The target was ComK, the competence transcription factor of Bacillota: MVKEDERMYHACLSTHNYLNEMCLMNGFSLKGRQEAFIYQMKTKKFIPVVVNISKQEVYFPTKSKKAHDCIWINYANIQNVMYYHSYCRISFKDGTFLDCDHPKRIRNSMHLIFRFLNKNTPF

The starting binder was a nanobody: EVQLVESGGGLVQTGGSLRLSCTASGSLASINQIGWYRQVPGTQYELVAGIMSTGLTLYEDSVKGRFTISRDNAKNTLYLQMNSLKPEDTGMYYCAGFQASSGTSSWGQGTQVTVSS

Computed backbone of the complex, before any changes:
Amino acid sequence: MVKEDERMYHACLSTHNYLNEMCLMNGFSLKGRQEAFIYQMKTKKFIPVVVNISKQEVYFPTKSKKAHDCIWINYANIQNVMYYHSYCRISFKDGTFLDCDHPKRIRNSMHLIFRFLNKNTPF
Amino acid sequence: EVQLVESGGGLVQTGGSLRLSCTASGSLASINQIGWYRQVPGTQYELVAGIMSTGLTLYEDSVKGRFTISRDNAKNTLYLQMNSLKPEDTGMYYCAGFQASSGTSSWGQGTQVTVSS
């Protein structure tokens, strides 16, 4: 499922095609974007999908992409994240929210994408 | 393009405090996310703390509870308050921000922080 605005999208089998179409509309394949991310960031798990850097449209999964209840979140839509002991609440700019029971994974993905966006230019 | 200038580094004893400042030449509000990175020469840059235009803050685990990132948009200045400093906090600290309008980031020249035993 992909979280955009207020919607949750369908089963993860269609998620791959959706993300790939988003990448293709921006001139890249999903496979190519993920390979480049792995190369640049040296990460091996929970690989974000970079769709559009200038819009901060980077999607990251809440859990294994093979899990049927995996949700892909658009980093650009995040307003706030509140971390609690056993879960976190991700608040979106449209006023909706999502509760995730893997707060450390969400935090690690947020840090990874933050680093990517800041690293992605000549220094 | 926004220019970023850091200040406030120096030599401090273990347990001491420092406040780093990062002043932006343009509008700080035009920077979608901005933060502090640190590096010991020969190592990778480590994100220490970040703040998004929405106000959302991010902290590296080892600094949580000791460091506080904040900004003053009226002064176009980002701050890092560093308390309970440890020798492992020693490094060159850089201010870096990402502007979505250009899809690029800007980095300052760095300010040295040295924490002695």
């Amino acid at each position: 499922m992909v979280k955009e605005d207020e919607r949750m999208y369908h089963a993860c089998l269609s998620t791959h095609n959706y993300l790939n179409e988003m990448c293709l509309m921006n001139g890249f394949s999903l496979k190519g974007r993920q390979e480049a991310f792995i190369y640049q960031m040296k990460t091996k798990k929970f690989i974000p999908v970079v769709v559009n850097i200038s819009k901060q449209e980077v999607y990251f999964p809440t859990k294994s992409k093979k899990a049927h209840d995996c949700i892909w979140i658009n980093y650009a839509n995040i307003q706030n994240v509140m971390y609690y002991h056993s879960y976190c609440r991700i608040s979106f700019k449209d006023g909706t929210f999502l509760d995730c029971d893997h707060p450390k994974r969400i935090r690690n993905s947020m840090h990874l994408i933050f680093r990517f966006l800041n690293k992605n230019t000549p220094f | 393009e926004v220019q970023l200038v850091e200040s406030g580094g120096g030599l401090v004893q273990t347990g001491g405090s420092l406040r780093l400042s990062c002043t932006a030449s343009g509008s700080l509000a035009s920077i979608n996310q901005i933060g502090w990175y640190r590096q010991v020469p020969g190592t990778q840059y480590e994100l220490v703390a970040g703040i998004m235009s929405t106000g959302l803050t991010l902290y590296e685990d080892s600094v949580k509870g000791r460091f506080t990132i904040s900004r003053d948009n009226a002064k176009n200045t980002l701050y890092l308050q560093m308390n309970s400093l440890k020798p492992e906090d020693t490094g060159m600290y850089y201010c870096a921000g990402f502007q979505a309008s250009s899809g690029t980031s800007s980095w300052g020249q760095g300010t040295q922080v040295t924490v002695s035993s």

The site centered on a helical stretch of ComK from Arg107 to Asn120, with Phe114 at its middle. Nearby lay the target's helical Ile53, Ser54 and Tyr75 and its strand residues Gln56, Gln79 and Asn80. Numbering is sequential along each chain, not by an antibody scheme, and all mutations were in the nanobody. Every structure and outcome here was computed, and none was measured.

## Asn32Asp, Tyr59Asp, Thr104Arg

Asn32 in CDR1 hydrogen-bonded to target Gln56, Tyr59 in CDR2 made a backbone hydrogen bond to target His111, and Thr104 in CDR3 had no steady contact. Mutating all three was predicted to strengthen binding, and the variant became the baseline. Asp59 kept the backbone bond and added a salt bridge to ComK's Arg107, while Asp32 and Arg104 only grazed the target. The charge pair was the likeliest benefit, though it was not tested alone.

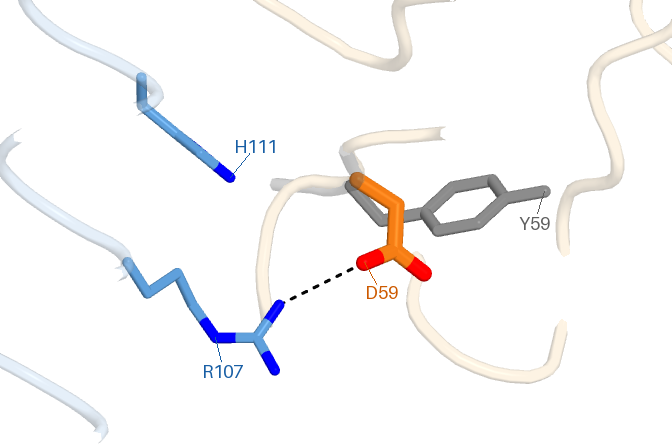
Tyr59Asp near Arg107 and His111, with the old side chain gray, the new one orange and target residues blue. Dashes in these pictures mark polar contacts in a single prediction; the discussion ignores those that don't recur across predictions.

## Gly97Leu, Arg104Leu

In CDR3, Gly97 brushed target Asn118 and Arg104 brushed target Asn120. With leucine at both, the variant was far inferior by the score and had no reliable pose. A side chain at 97 may have crowded the loop or denied it a conformation open to glycine.

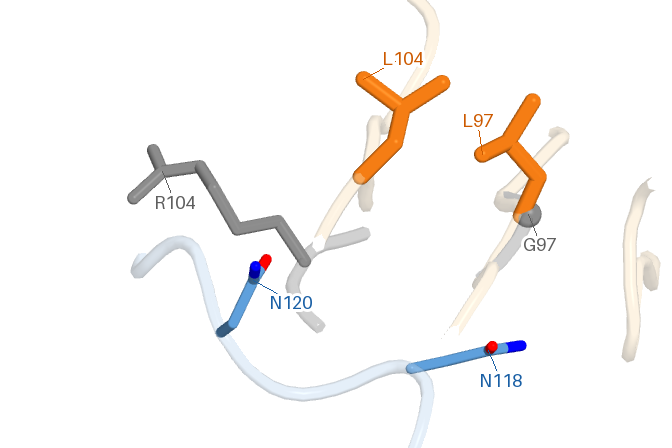
Arg104Leu and Gly97Leu, overlaid on the earlier pose, with target Asn118 and Asn120.

## Leu58Gln, Gly103Ile

Leu58 in CDR2 packed against ComK's Met110, His111 and Phe114, while Gly103 in CDR3 skimmed its Ile53 and Asn120. The mutations were predicted to be very harmful, and the binder could not be placed confidently. An amide probably suited that largely hydrophobic patch poorly, although the branched isoleucine could also have strained CDR3.

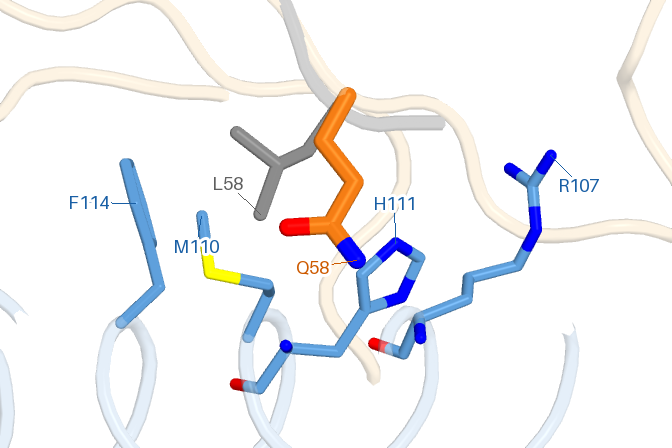
Leu58Gln, overlaid on the earlier pose, with target Arg107, Met110, His111 and Phe114.

## Met52Leu, Gln99Arg, Ala100Ser

Met52 in CDR2 lay against target Tyr75, Met110 and Phe114. In CDR3, Gln99 had no steady partner and Ala100 lightly touched target Ser54 and Gln56. This variant was expected to be a stronger binder and replaced the baseline. Leu52 packed only against ComK's Phe114, Arg99 found no partner, and Ser100 remained marginal, so the contacts did not explain the gain.

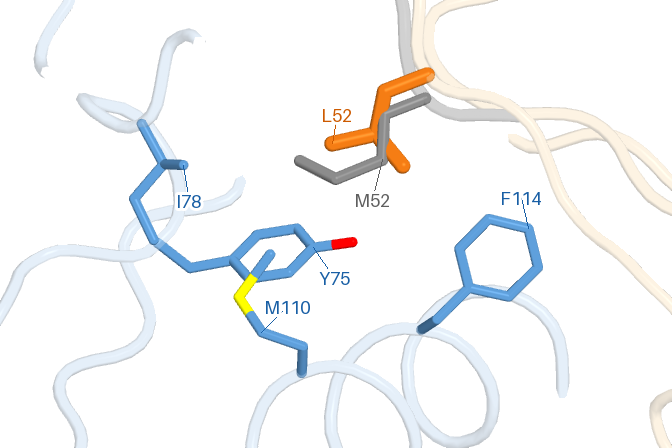
Met52Leu among target Tyr75, Ile78, Met110 and Phe114.

## Gly35Glu, Gly50Asp, Ser100Asp

Gly35 in CDR1 and Gly50 in CDR2 both just reached target Phe114, and Ser100 sat lightly by target Ser54 and Gln56. Three acids here were predicted to weaken binding greatly, and no dependable pose emerged. The glycines probably left room for the target's aromatic ring, where carboxylates would add bulk and be costly to bury.

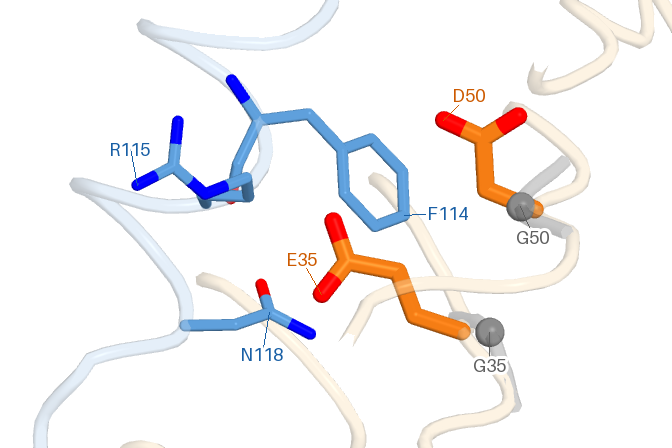
Gly35Glu and Gly50Asp, overlaid on the earlier pose, with target Phe114, Arg115 and Asn118.

## Asp32Tyr, Asp59Glu, Phe98Ala

In this baseline, Asp32 hydrogen-bonded to target Gln56, Asp59 paired with target Arg107, and Phe98 in CDR3 covered target Ile53, Gln56 and Leu117. By the score the variant was far inferior, and its pose was uncertain. Removing the phenyl ring from a partly hydrophobic surface was a plausible cause, but two polar contacts were put at risk along with it.

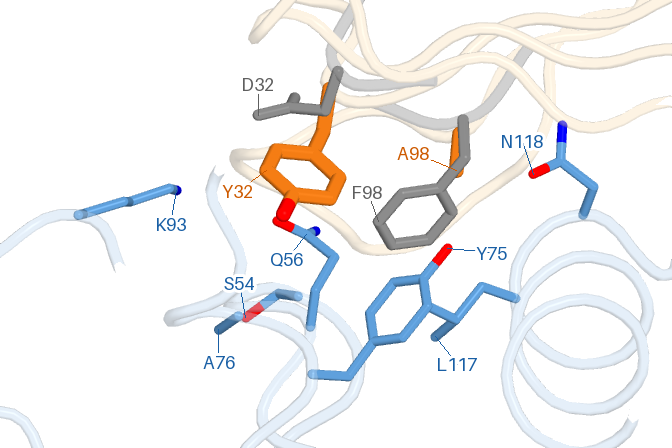
Phe98Ala and Asp32Tyr, with target residues including Gln56, Tyr75 and Leu117.

## Leu56Ala, Thr57Lys

Leu56 in CDR2 rested on target Asn80, and neighboring Thr57 made no steady contact. The pair of mutations was predicted to be helpful and was carried into the baseline. Ala56 still packed against ComK's Asn80, which Lys57 grazed. Leu52 now reached target Met110 and Asp59 hydrogen-bonded to target His111, though Ser105 lost a bond to the backbone of target Asn120. CDR2 may have settled more snugly against the helix.

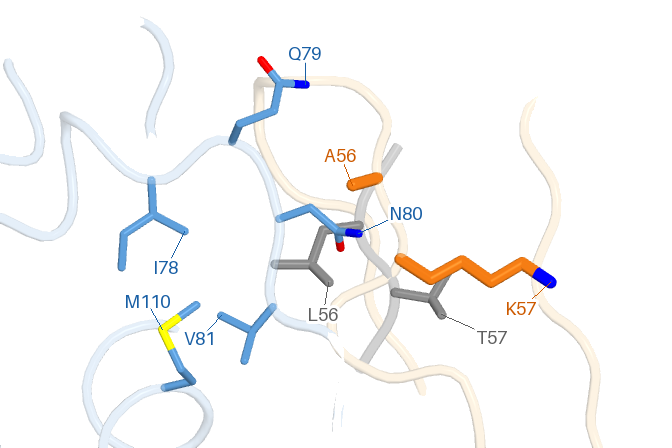
Leu56Ala and Thr57Lys beside target Ile78, Gln79, Asn80, Val81 and Met110.

## Ala56Leu, Asp59Tyr

These reversions replaced Ala56, which sat on target Asn80, and Asp59, which engaged target Arg107 and His111. The variant was expected to be a weaker binder than the baseline. Leu56 gained no extra partner, Tyr59 made only glancing contact with ComK's His111, and Leu52 left target Met110. Losing the salt bridge and hydrogen bond offered a ready explanation, though the larger residue at 56 may have contributed.

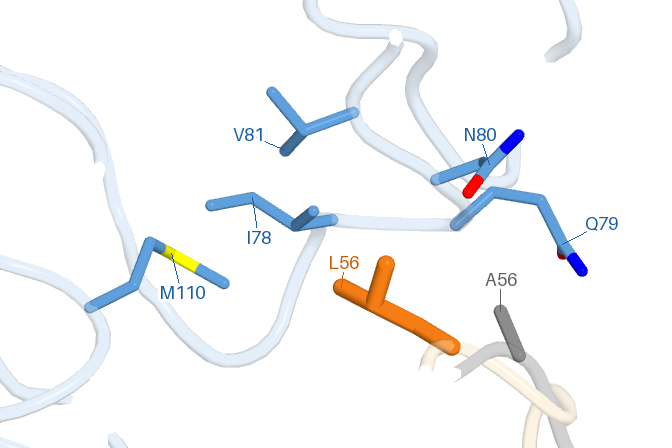
Ala56Leu beside target Ile78, Gln79, Asn80, Val81 and Met110.

## Asp32Asn, Lys57Thr

Asp32 now only brushed target Gln56, as Lys57 did target Asn80. Restoring both starting residues was predicted to weaken binding sharply. Asn32 stayed marginal and Thr57 lost contact. Elsewhere, Tyr37, Leu52 and Asp59 lost, respectively, a hydrogen bond to target Asn118, packing with target Met110 and a hydrogen bond to target His111. Binder Lys64 also approached the like-charged target Arg107. One or both mutated positions apparently influenced how the whole nanobody sat.

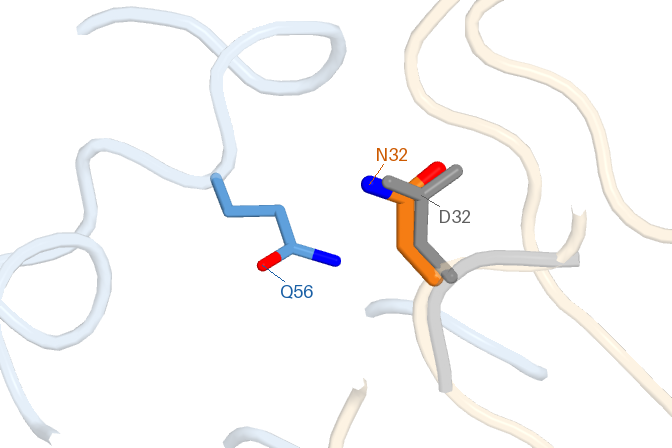
Asp32Asn next to target Gln56.

## Ala96Ile, Ser100Ala

Ala96 in CDR3 just touched target Asn118, while Ser100 now hydrogen-bonded to target Gln56 and the backbone of target Ser54. The variant proved far inferior by the score. Ile96 packed against ComK's Asn118, Thr121 and Phe123, but Ala100 could only pack where serine had bonded. Leu52 again lost target Met110, and Asp59 its bond to target His111. The added bulk may have shifted the binder, or the missing hydroxyl loosened CDR3.

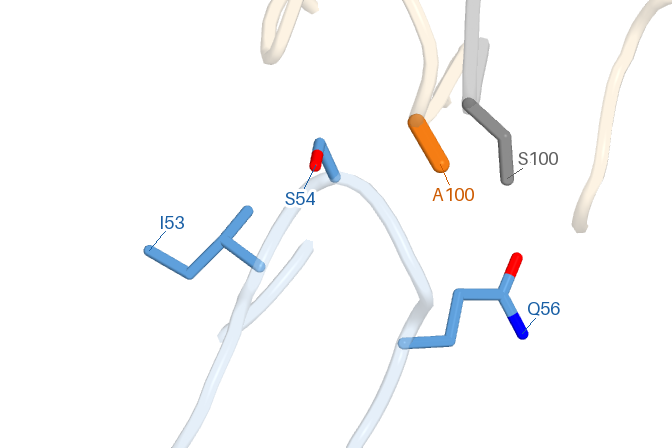
Ser100Ala with target Ile53, Ser54 and Gln56.

## Leu52Ile, Gly97Arg, Arg104Lys

Leu52 packed against target Met110 and Phe114, Gly97 skimmed target Asn118, and Arg104 had no steady partner. These mutations were predicted to be highly harmful. Ile52 kept ComK's Phe114 but exchanged Met110 for Tyr75, and neither basic residue held a contact. Thr54's backbone partner moved from target Gln79 to Ile78, and Ala56 left target Asn80. CDR2 seemed to have slipped, perhaps because isoleucine branches nearer the backbone, though replacing the glycine was also suspect.

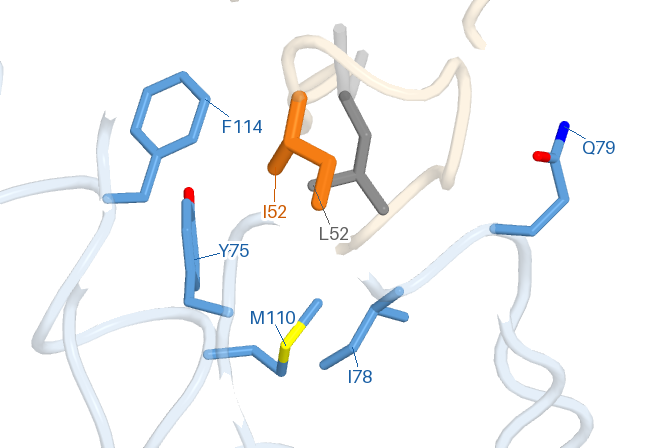
Leu52Ile among target Tyr75, Ile78, Gln79, Met110 and Phe114.

## Gly97Tyr, Phe98Tyr, Ser100Glu

Gly97 bordered target Asn118, Phe98 covered target Ile53, Gln56 and Leu117, and Ser100 bonded to target Ser54 and Gln56. With all three enlarged, a much weaker binder was expected, and no pose was trustworthy. Crowding of CDR3 was a reasonable guess. Leucine, arginine and tyrosine at 97 had each accompanied a large drop, though never as lone mutations.

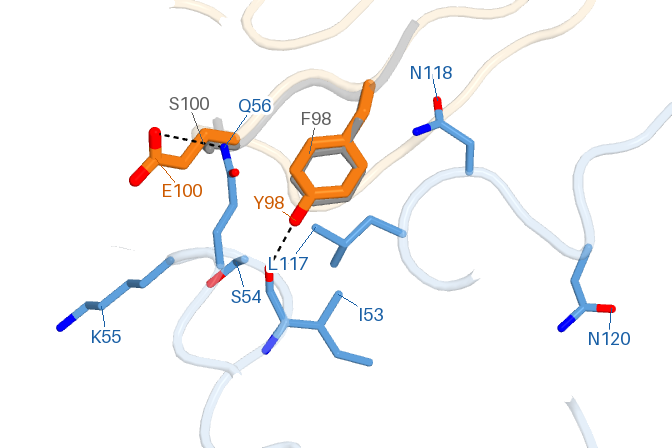
Phe98Tyr and Ser100Glu, with target residues including Ile53, Ser54, Gln56 and Leu117.

## Ile34Val, Ser105His

Ile34 in CDR1 lightly touched target Phe114. Ser105 in CDR3 packed against target Asn118 and hydrogen-bonded to its backbone. The variant was predicted to weaken binding severely and lacked a credible pose. An imidazole may not have fitted where the small hydroxyl did, while valine could have left the nanobody's core less well filled.

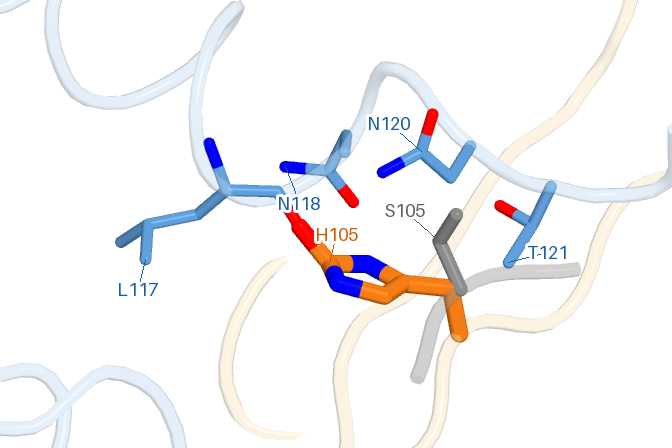
Ser105His near target Leu117, Asn118, Asn120 and Thr121.

## Ile34Val, Lys57Leu, Ser100Asn

Ile34 and Lys57 had slight contacts with target Phe114 and Asn80, respectively, and Ser100 bridged target Ser54 and Gln56. The score placed this variant far below the baseline. Val34 still grazed ComK's Phe114, so valine alone need not abolish the pose. Leu57 lost contact, and Asn100 bonded to target Gln56 but not Ser54. The Tyr37, Leu52 and Asp59 contacts lost in the Thr57 reversion vanished again, suggesting that lysine helped seat the binder.

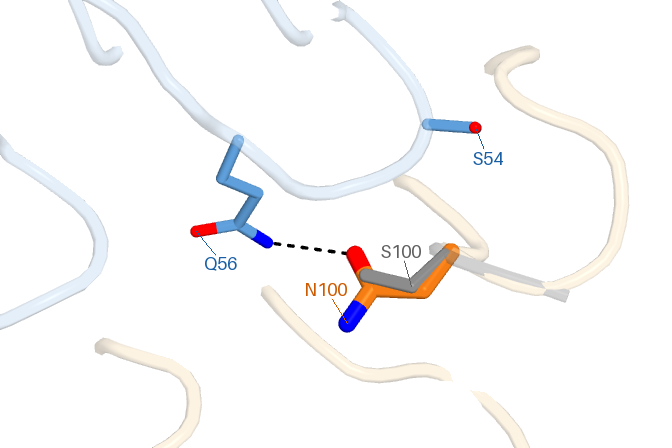
Ser100Asn with target Ser54 and Gln56.

## Ile34Leu, Leu52Ile, Ser53Leu

Ile34 brushed target Phe114, Leu52 spanned target Met110 and Phe114, and Ser53 in CDR2 just reached target Gln56. The combination was predicted to be very harmful. Leu34 stayed marginal, Leu53 had no steady contact, and Ile52 again missed ComK's Met110. Hydrogen bonds from Tyr37 to target Asn118 and Ser100 to target Gln56 disappeared, although Asp32 gained one to the latter. Side-chain shape, beyond hydrophobicity, appeared to matter here.

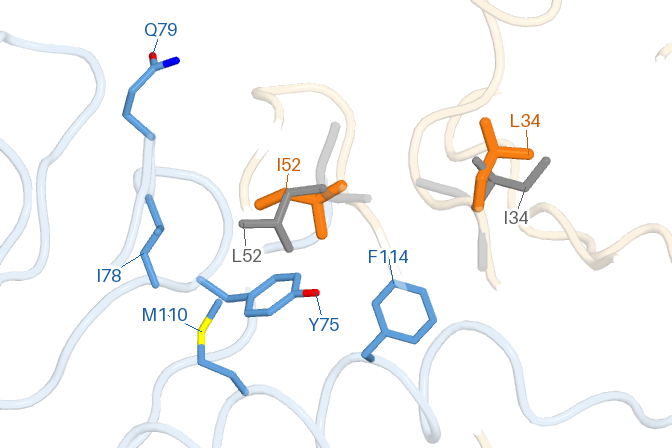
Leu52Ile and Ile34Leu with target Tyr75, Ile78, Gln79, Met110 and Phe114.

## Gln33Leu, Leu58Ile, Ser105Lys

Gln33 in CDR1 hydrogen-bonded to target Tyr75 and the backbone of target Phe114, whose residue it also packed against. Leu58 covered target Met110, His111 and Phe114, and Ser105 bonded to the backbone of target Asn118. The variant was expected to be a far weaker binder, with no settled pose. Leucine could not make glutamine's side-chain bonds, but any of the three mutations might have been responsible.

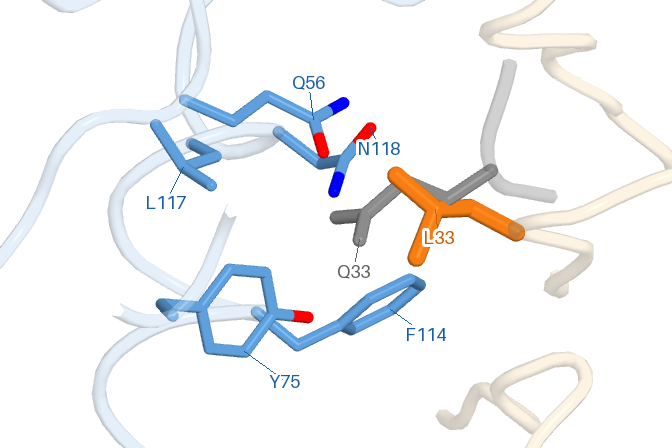
Gln33Leu among target Gln56, Tyr75, Phe114, Leu117 and Asn118.

## Ile51Met, Leu52His

In CDR2, Ile51 skimmed target Phe114 and Leu52 packed against target Met110 and Phe114. Mutating both was predicted to weaken binding substantially. Met51 remained peripheral, while His52 kept ComK's Phe114, lost Met110 and hydrogen-bonded to Tyr75. That bond perhaps failed to repay burying a polar ring, or methionine disturbed the loop's support.

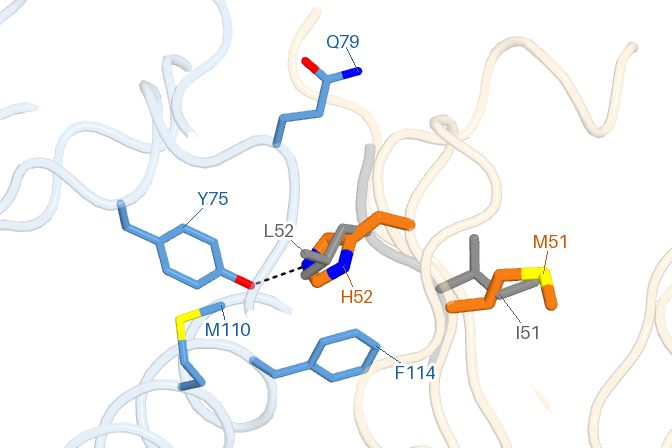
Leu52His and Ile51Met with target Tyr75, Gln79, Met110 and Phe114.

## What the predictions favored

The best design was the baseline reached with Leu56Ala and Thr57Lys, which also carried Asn32Asp, Met52Leu, Tyr59Asp, Gln99Arg, Ala100Ser and Thr104Arg. It was far superior to the start by the score, with a confidently modelled interface.

Its sequence was: EVQLVESGGGLVQTGGSLRLSCTASGSLASIDQIGWYRQVPGTQYELVAGILSTGAKLDEDSVKGRFTISRDNAKNTLYLQMNSLKPEDTGMYYCAGFRSSSGRSSWGQGTQVTVSS

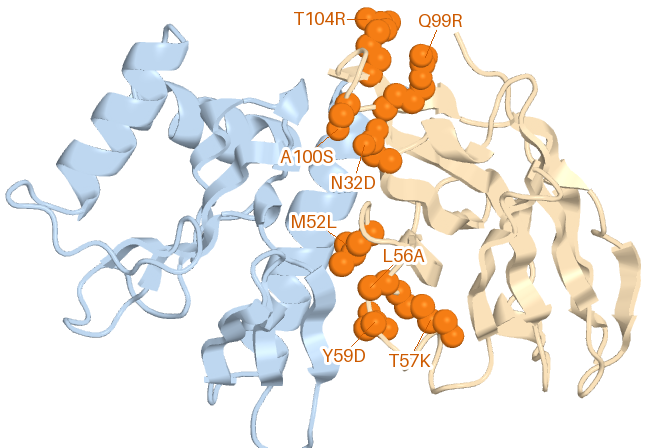
The final complex, with the target pale blue, the binder pale orange and side chains differing from the start as orange spheres.

Since mutations always came in groups, individual preferences remained inferences. The predictions favored hydrophobic cover for ComK's Phe114 and its helical neighbors, supplied by the binder's Leu52, Leu58 and framework Tyr37 and Leu47, with Gly35 and Gly50 leaving space. Binder Phe98 covered a second patch at target Ile53 and Leu117.

Around this core they favored compact, well-placed polar groups: Asp59 for target Arg107 and His111, Gln33 for target Tyr75 and the Phe114 backbone, Thr54 for the target's Gln79 backbone, Ser100 for target Ser54 and Gln56, and Ser105 and Tyr37 for target Asn118. Beside target Asn80, they preferred a small residue at 56 paired with lysine at 57.

The changes to avoid, by these predictions, were acids or other polar groups on the Phe114 patch, isoleucine at 52, a shortened side chain at 98, and added bulk at 96, 97, 100 or 105.